# Side-chain substitutions in a minibinder against a PaaI family thioesterase

An arginine followed by two glycines marks a surface loop of the target, a PaaI family thioesterase from Sulfuritalea sp. A 73-residue minibinder was varied against this site. All structures and binding outcomes were computed, not measured.

Target sequence: MTNDIPEGFKPLKRGGGYLTSLGPWYYRIDASKGGERGQMVLAIRVEDRHTNIRHIAHGGFLVSMFDTALGIVVSSSKEPPQPIVTVSLTTNFVSGAEPGDWVEAHVDLDRMGGRLAYASCTLVCGERVIMTGTGVFALMKPAVPKERTDG

Starting binder: MPRLSPADYRPRIREAAEVLLDGDDEEAEEAIDELIEAARERGKGKRVPEIEAYAESEFYAEFGLEELVEKIL

Predicted starting complex, target first:
Amino acid sequence: MTNDIPEGFKPLKRGGGYLTSLGPWYYRIDASKGGERGQMVLAIRVEDRHTNIRHIAHGGFLVSMFDTALGIVVSSSKEPPQPIVTVSLTTNFVSGAEPGDWVEAHVDLDRMGGRLAYASCTLVCGERVIMTGTGVFALMKPAVPKERTDG
Amino acid sequence: MPRLSPADYRPRIREAAEVLLDGDDEEAEEAIDELIEAARERGKGKRVPEIEAYAESEFYAEFGLEELVEKIL
């Protein structure tokens, strides 16, 4: 493969049918976020099949990447992973992505509340900003109370 | 109903956890099922919801998974 994957990225093997159909996806861990665990940076090389009639990345594809990246960071911020569902996404389509572009999703976890999580995300290709925005997620199952400290 | 010791289950649970960490969706589903079965046989059925959370996640840290393994053993 002559379109090398940037150093530090690994294939993402999980995701279910929809996400997998858009793949292949890659990730790396950003050690500067997420405390000792680090935090995922989701990435993909844009392909022709991701494009709209004008041959730039389809807006829905970018939103799918955006939602996925936000959800992974929110879910993986807890141990065990926090089940979530998307409540709201607010996105700004800043510039297009073209076939061959390596696009990365960089997330900031803004707040983990009792029932809702808030996060921000930027999709970038190098220095070029593709998309910005925020997401709100419902936390589906409460954290399990710590049991072993009772005994 | 007698329970097997942690030593009897450790290779089985560790193998399933390694598959869960590195596998695709189908492999992870099988690993989750194996972890649930082992947890129930160990009398650790209260851990099943924690194991099932991994089925709904695209990514999880290796350290957290090792903590879950120790709770099942």
């Amino acid at each position: 493969m002559t379109n090398d994957i940037p150093e530090g990225f690994k294939p993402l093997k999980r995701g279910g049918g929809y996400l997998t159909s858009l793949g292949p996806w890659y990730y790396r861990i950003d050690a500067s976020k997420g405390g000792e665990r680090g935090q995922m940076v989701l990435a993909i090389r844009v392909e022709d099949r991701h494009t709209n009639i004008r041959h730039i990345a389809h807006g829905g594809f970018l939103v799918s990447m955006f939602d996925t990246a936000l959800g992974i960071v929110v879910s993986s911020s807890k141990e065990p992973p926090q089940p979530i569902v998307t409540v709201s996404l607010t996105t700004n389509f800043v510039s297009g992505a073209e076939p061959g572009d390596w696009v990365e999703a960089h997330v900031d976890l803004d707040r983990m509340g009792g029932r809702l999580a808030y996060a921000s995300c930027t999709l970038v290709c190098g220095e070029r900003v593709i998309m910005t925005g925020t997401g709100v997620f419902a936390l589906m199952k409460p954290a399990v109370p710590k049991e072993r400290t009772d005994g | 109903m007698p329970r097997l010791s942690p030593a009897d289950y450790r290779p089985r649970i560790r193998e399933a956890a390694e598959v869960l960490l590195d596998g695709d969706d189908e492999e992870a589903e099988e690993a989750i099922d194996e972890l649930i079965e082992a947890a129930r046989e160990r009398g650790k059925g209260k851990r099943v919801p924690e194991i099932e959370a991994y089925a709904e996640s695209e990514f999880y840290a290796e350290f957290g998974l090792e903590e879950l393994v120790e709770k099942i053993l």

In the starting model, binder Asp25 and Tyr60 met target Arg14, binder Tyr54 lay against target Pro80 and Pro81, and binder Phe59 rested on a hydrophobic patch. Each variant was compared with its parent sequence, the best design up to that point. All substitutions were in the binder.

## Tyr54→His and Ser57→Ala

With these substitutions, the binder was predicted to bind far less tightly. No reliable pose emerged. Tyr54, in helix 3, had hydrogen-bonded to target Glu79 and covered the prolines, while loop residue Ser57 had bonded to target Arg14 through its backbone. The smaller histidine may have covered the prolines poorly.

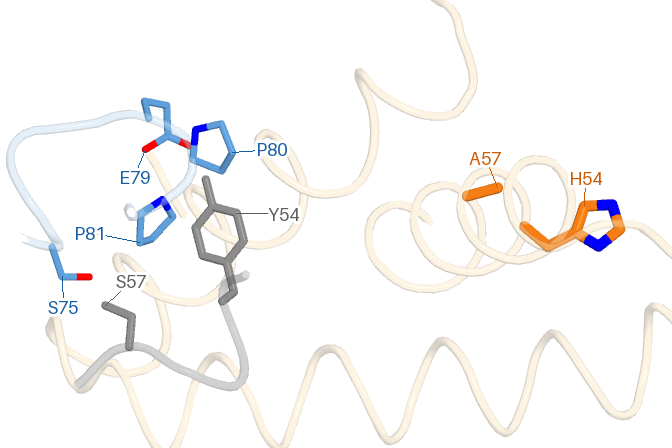
Tyr54→His and Ser57→Ala overlaid on the parent pose near target Glu79, Pro80 and Pro81, with old side chains gray, new ones orange and target residues blue. Only one of the repeated predictions is pictured each time, with dashes for its possible hydrogen bonds; a bond that most other predictions lack is treated as absent in the text.

## Tyr54→Leu and Phe59→Trp

This variant's predicted grip loosened sharply. Its placement was uncertain. Loop residue Phe59 had contacted target Tyr27, Ile29, Met40 and Ile72. Tryptophan may have crowded that patch, or leucine may have poorly replaced the ring at position 54.

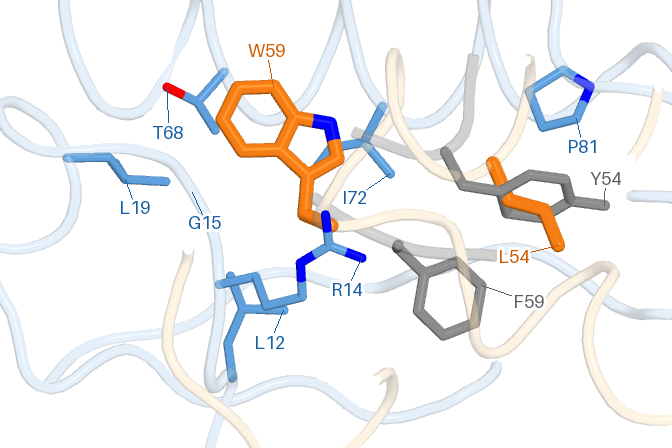
Phe59→Trp and Tyr54→Leu near target Leu12, Leu19, Ile72 and Pro81.

## Ala28→Asp, Tyr60→Met and Leu65→Val

Against the target, this form performed worse than the parent sequence in prediction. It found no dependable pose. Ala28, in helix 2, had packed against target Arg14, Tyr60 had hydrogen-bonded to it, and Leu65 had only grazed target Glu79. Aspartate may have suited the close packing less well than a methyl group.

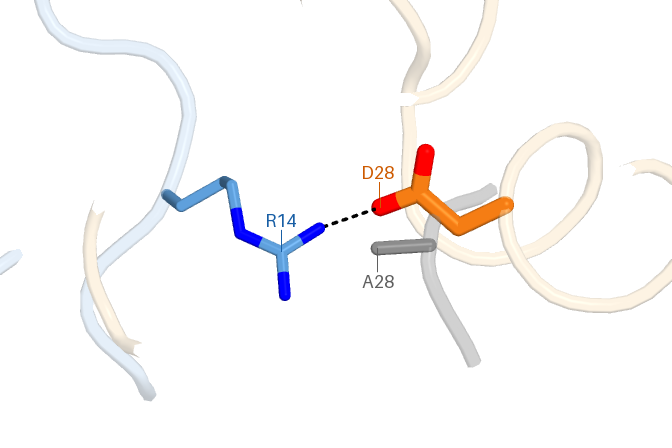
Ala28→Asp beside target Arg14.

## Glu56→Tyr and Glu67→Tyr

Predicted binding after these substitutions was greatly reduced. The complex could not be modelled confidently. Glu56 in helix 3 and Glu67 in helix 4 had only brushed target Pro83 and Glu79, respectively, so lost contacts did not explain the result.

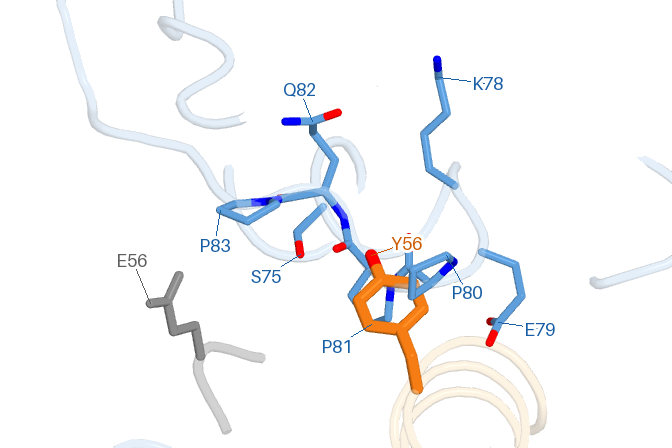
Glu56→Tyr overlaid on the parent pose near target Pro81, Gln82 and Pro83.

## Asp22→Glu, Lys46→Glu and Gly64→Asn

With these changes, the binder was predicted to bind about as tightly as before. Position 22, in helix 1, kept its hydrogen bond to target Lys13, which used the binder backbone. Positions 46 and 64 lost only marginal contacts with target Glu147 and Glu79. The parent sequence was retained.

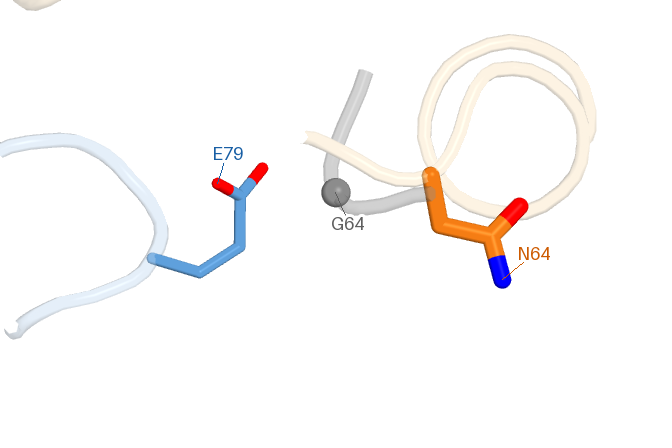
Gly64→Asn near target Glu79.

## Leu20→Ile, Lys46→Leu and Tyr60→Phe

The modelled grip of this variant loosened. No trustworthy pose was obtained. Leu20 and Lys46 had been peripheral, whereas Tyr60 had hydrogen-bonded to target Arg14. Phenylalanine kept the bulk without the hydroxyl, a possible but unisolated cause.

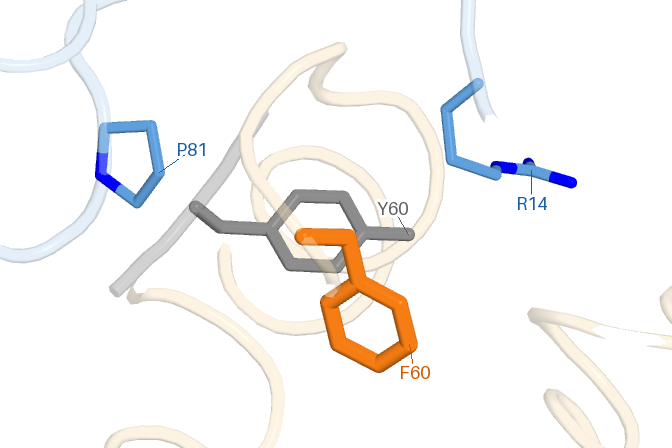
Tyr60→Phe near target Arg14 and Pro81.

## Glu58→Lys, Gly64→Met and Glu67→Arg

This form was predicted to perform better than the parent sequence. Loop residue Lys58 kept contact with target Gly15 and Ile72 and also reached Leu19. In helix 4, Met64 packed against target Glu79 and Pro81, which glycine had no side chain to do, and Arg67 replaced a like charge with a salt bridge to Glu79.

Binder Phe63 also gained contact with target Arg37, while binder Tyr54 lost its hydrogen bond. Added packing and complementary charge probably outweighed that loss. All three substitutions were carried forward.

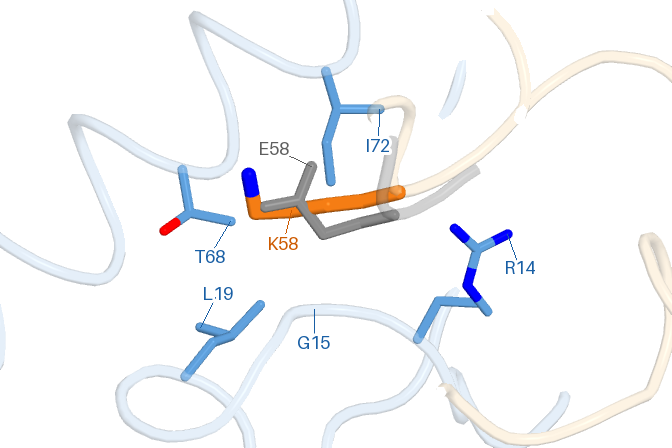
Glu58→Lys near target Gly15, Leu19 and Ile72.

## Ser57→Met, Lys58→Tyr and Arg67→Tyr

Computed binding after these substitutions fell steeply. The pose became unreliable. Tyr67 could not form the salt bridge to target Glu79, and the bulkier loop residues may have fitted poorly against target Pro81, Gly15 and Ile72.

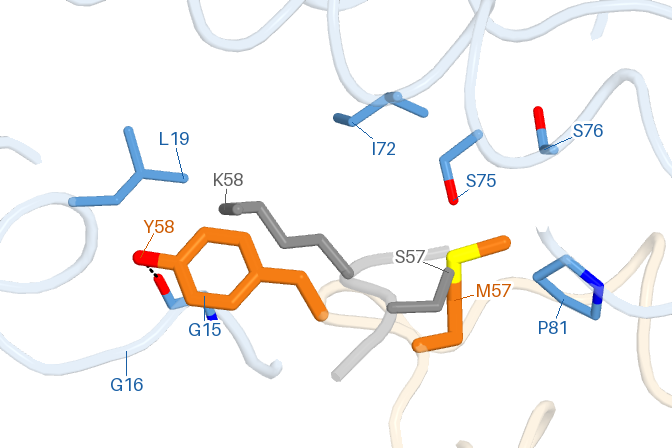
Lys58→Tyr and Ser57→Met near target Gly15, Leu19, Ile72 and Pro81.

## Tyr54→Leu and Ala55→Tyr

With this pair, the binder was expected to bind much less tightly. It again lacked a settled pose. Leucine removed the ring from the target prolines, and a tyrosine at position 55 may have obstructed the backbone's approach to target Arg14.

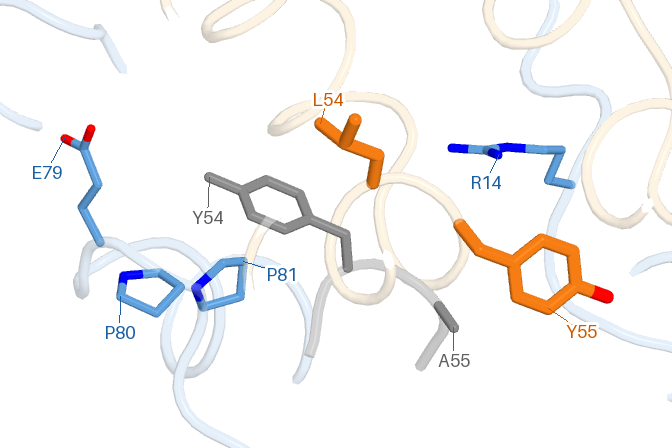
Tyr54→Leu and Ala55→Tyr near target Arg14, Pro80 and Pro81.

## Tyr54→Phe, Glu56→Arg and Phe63→Met

This variant's predicted grip weakened greatly. No convincing complex formed. Phenylalanine preserved the ring at position 54, so either the hydroxyl mattered or the other changes were responsible. Phe63 had packed against target Arg37, while Glu56 had scarcely reached the target.

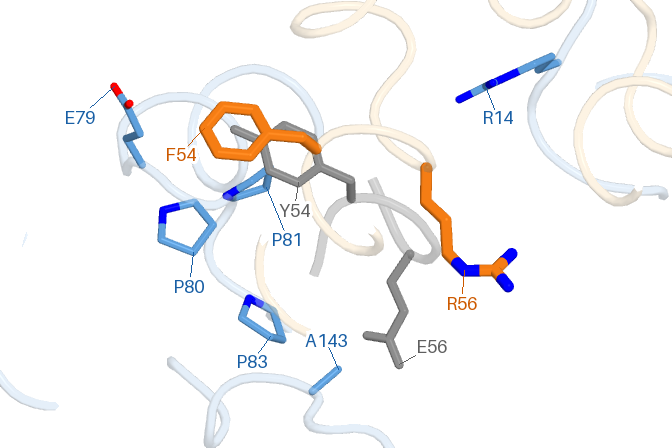
Tyr54→Phe and Glu56→Arg near target Glu79, Pro80, Pro81 and Pro83.

## Asp25→Asn, Arg40→Lys and Ala55→Lys

Against the target, this form performed far worse than the parent sequence in prediction. Asp25, in helix 2, had packed and formed a salt bridge with target Arg14 and hydrogen-bonded to the backbone of Gly15 and Gly16. Neutral asparagine kept only the Gly15 bond, suggesting that a carboxylate suited this loop better.

Lys55 retained its backbone bond, and position 40 stayed off the interface. New contacts from binder Leu20 and Tyr60 to target Arg14 did not compensate.

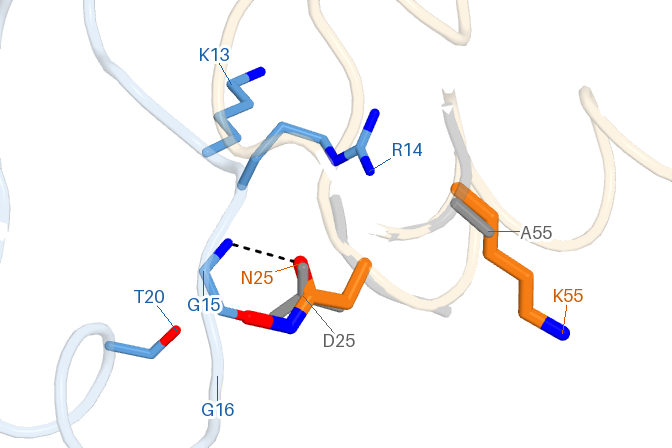
Asp25→Asn and Ala55→Lys near target Arg14, Gly15 and Gly16.

## Glu29→Ala, Ile36→Tyr and Tyr60→Phe

Predicted binding after these changes was greatly reduced. The binder's position was uncertain. Tyr60 had bonded to target Arg14 and packed against Pro81. Neither helix 2 residue had contacted the target steadily, although an effect on the binder's fold remained possible.

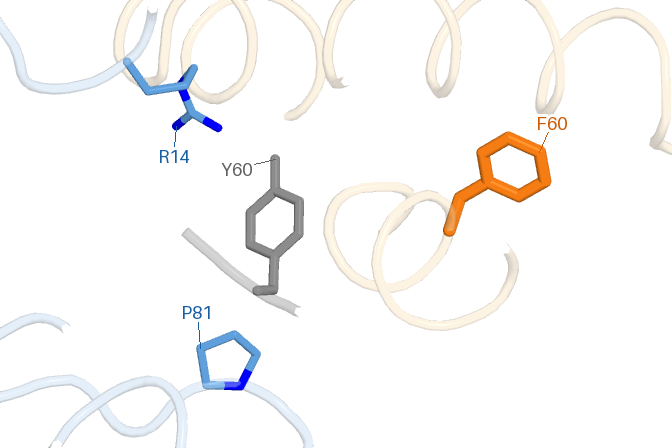
Tyr60→Phe overlaid on the parent pose near target Arg14 and Pro81.

## Asp25→Val, Arg40→Trp and Glu50→Met

With these substitutions, the binder was predicted to bind far less tightly. No reliable pose was found. Valine's side chain could not accept hydrogen bonds from the target's glycine loop, a plausible cause. Glu50 had packed against target Pro80, and Arg40 had made no lasting contact.

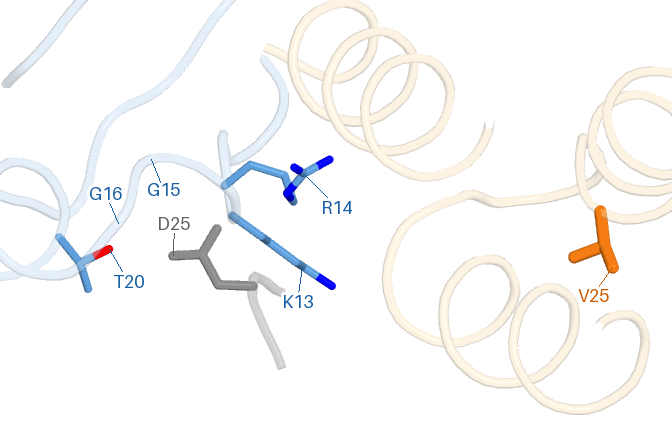
Asp25→Val overlaid on the parent pose near target Arg14, Gly15 and Gly16.

## Ser57→Ala, Tyr60→Val and Glu62→Pro

The modelled grip of this variant tightened. Ala57 preserved the backbone bond to target Arg14 and the packing against Pro81, so the serine hydroxyl appeared dispensable. Val60 only grazed Arg14, and Pro62, in helix 4, made no steady contact.

Binder Phe59 gained target Leu12, and binder Met64 gained target Ser76. However, binder Asp22 lost its hydrogen bond, Asp25 lost its salt bridge, and Arg67 approached the like-charged target Arg37. The loop may have settled into better packing, but no single substitution could be credited. All three were kept.

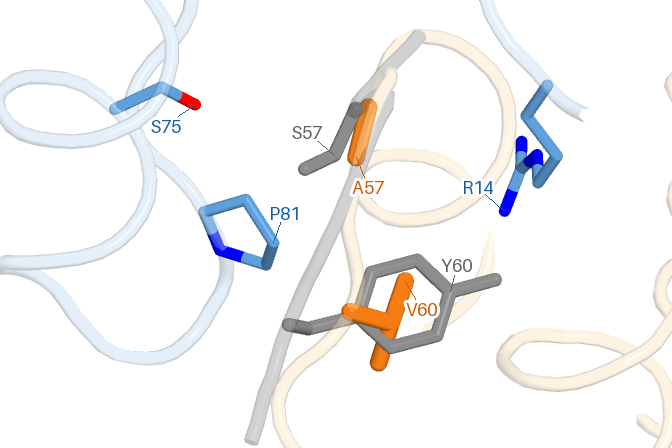
Ser57→Ala and Tyr60→Val near target Arg14, Ser75 and Pro81.

## Glu30→Ala and Glu50→Asp

This form was predicted to outperform the parent sequence. The shorter Asp50, in helix 3, still packed against target Pro80, position 30 stayed off the interface, and binder Tyr54 gained packing against target Glu79. These small shifts did not clearly explain the gain. Both substitutions were carried forward.

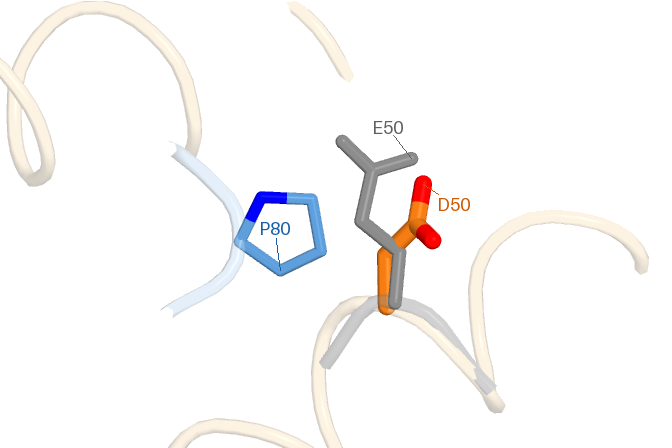
Glu50→Asp beside target Pro80.

## Pro49→Lys and Ala61→Val

Computed binding after these substitutions was reduced. Loop residue Val61 newly contacted target Ile29 and Arg37, while Lys49 made no steady contact. Binder Leu20, Leu21 and Pro62 also gained contacts, so the interface changes did not account for the decline.

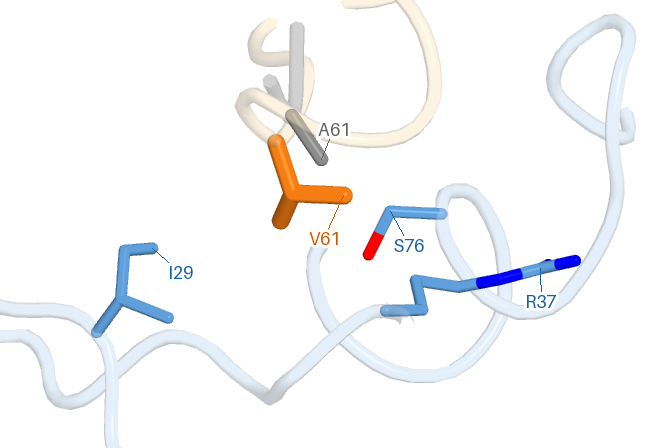
Ala61→Val near target Ile29, Arg37 and Ser76.

## Asp8→Glu and Phe59→Pro

With this pair, the binder was predicted to bind far less tightly. Pro59 still touched target Leu12, Met40 and Ile72 but no longer reached Tyr27 or Ile29. Position 8 remained off the interface, so incomplete filling of the hydrophobic patch was the likelier cause.

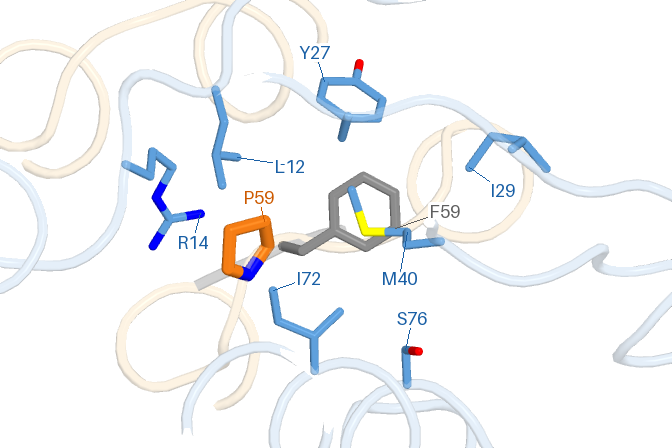
Phe59→Pro near target Leu12, Tyr27, Ile29, Met40 and Ile72.

## The resulting design

The best design carried Glu30→Ala, Glu50→Asp, Ser57→Ala, Glu58→Lys, Tyr60→Val, Glu62→Pro, Gly64→Met and Glu67→Arg. It was predicted to bind far better than the starting binder, with a confidently modelled interface.

Final binder: MPRLSPADYRPRIREAAEVLLDGDDEEAEAAIDELIEAARERGKGKRVPDIEAYAEAKFVAPFMLERLVEKIL

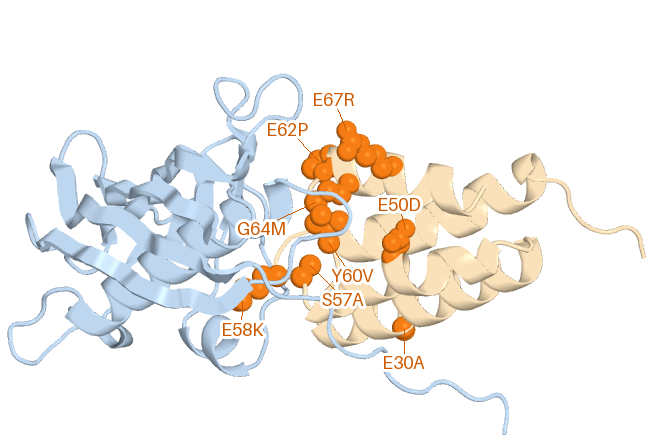
The final complex, with the target pale blue, the binder pale orange and side chains that differ from the start shown as orange spheres.

## What the predictions favored

At the target's Arg14–Gly16 loop, the predictions favored binder Asp25 as a hydrogen-bond acceptor and small residues at 28, 55 and 57, the last two bonding through their backbones. The target's hydrophobic patch suited Phe59, with Lys58 alongside. Around target Glu79, Pro80 and Pro81, the preferred binder residues were aromatic Tyr54, flexible Met64 and basic Arg67, with Lys71 supplying a salt bridge in the final model. Binder Asp33 and Glu52 paired with target Arg148.

The predictions disfavored variants that replaced Asp25, Tyr54 or Phe59, placed tyrosine at 67, or added bulk at 55–58. Position 60 could give up its hydrogen bond in the valine variant, although those with phenylalanine or methionine fared worse. Because substitutions always came in groups, these preferences remained inferences.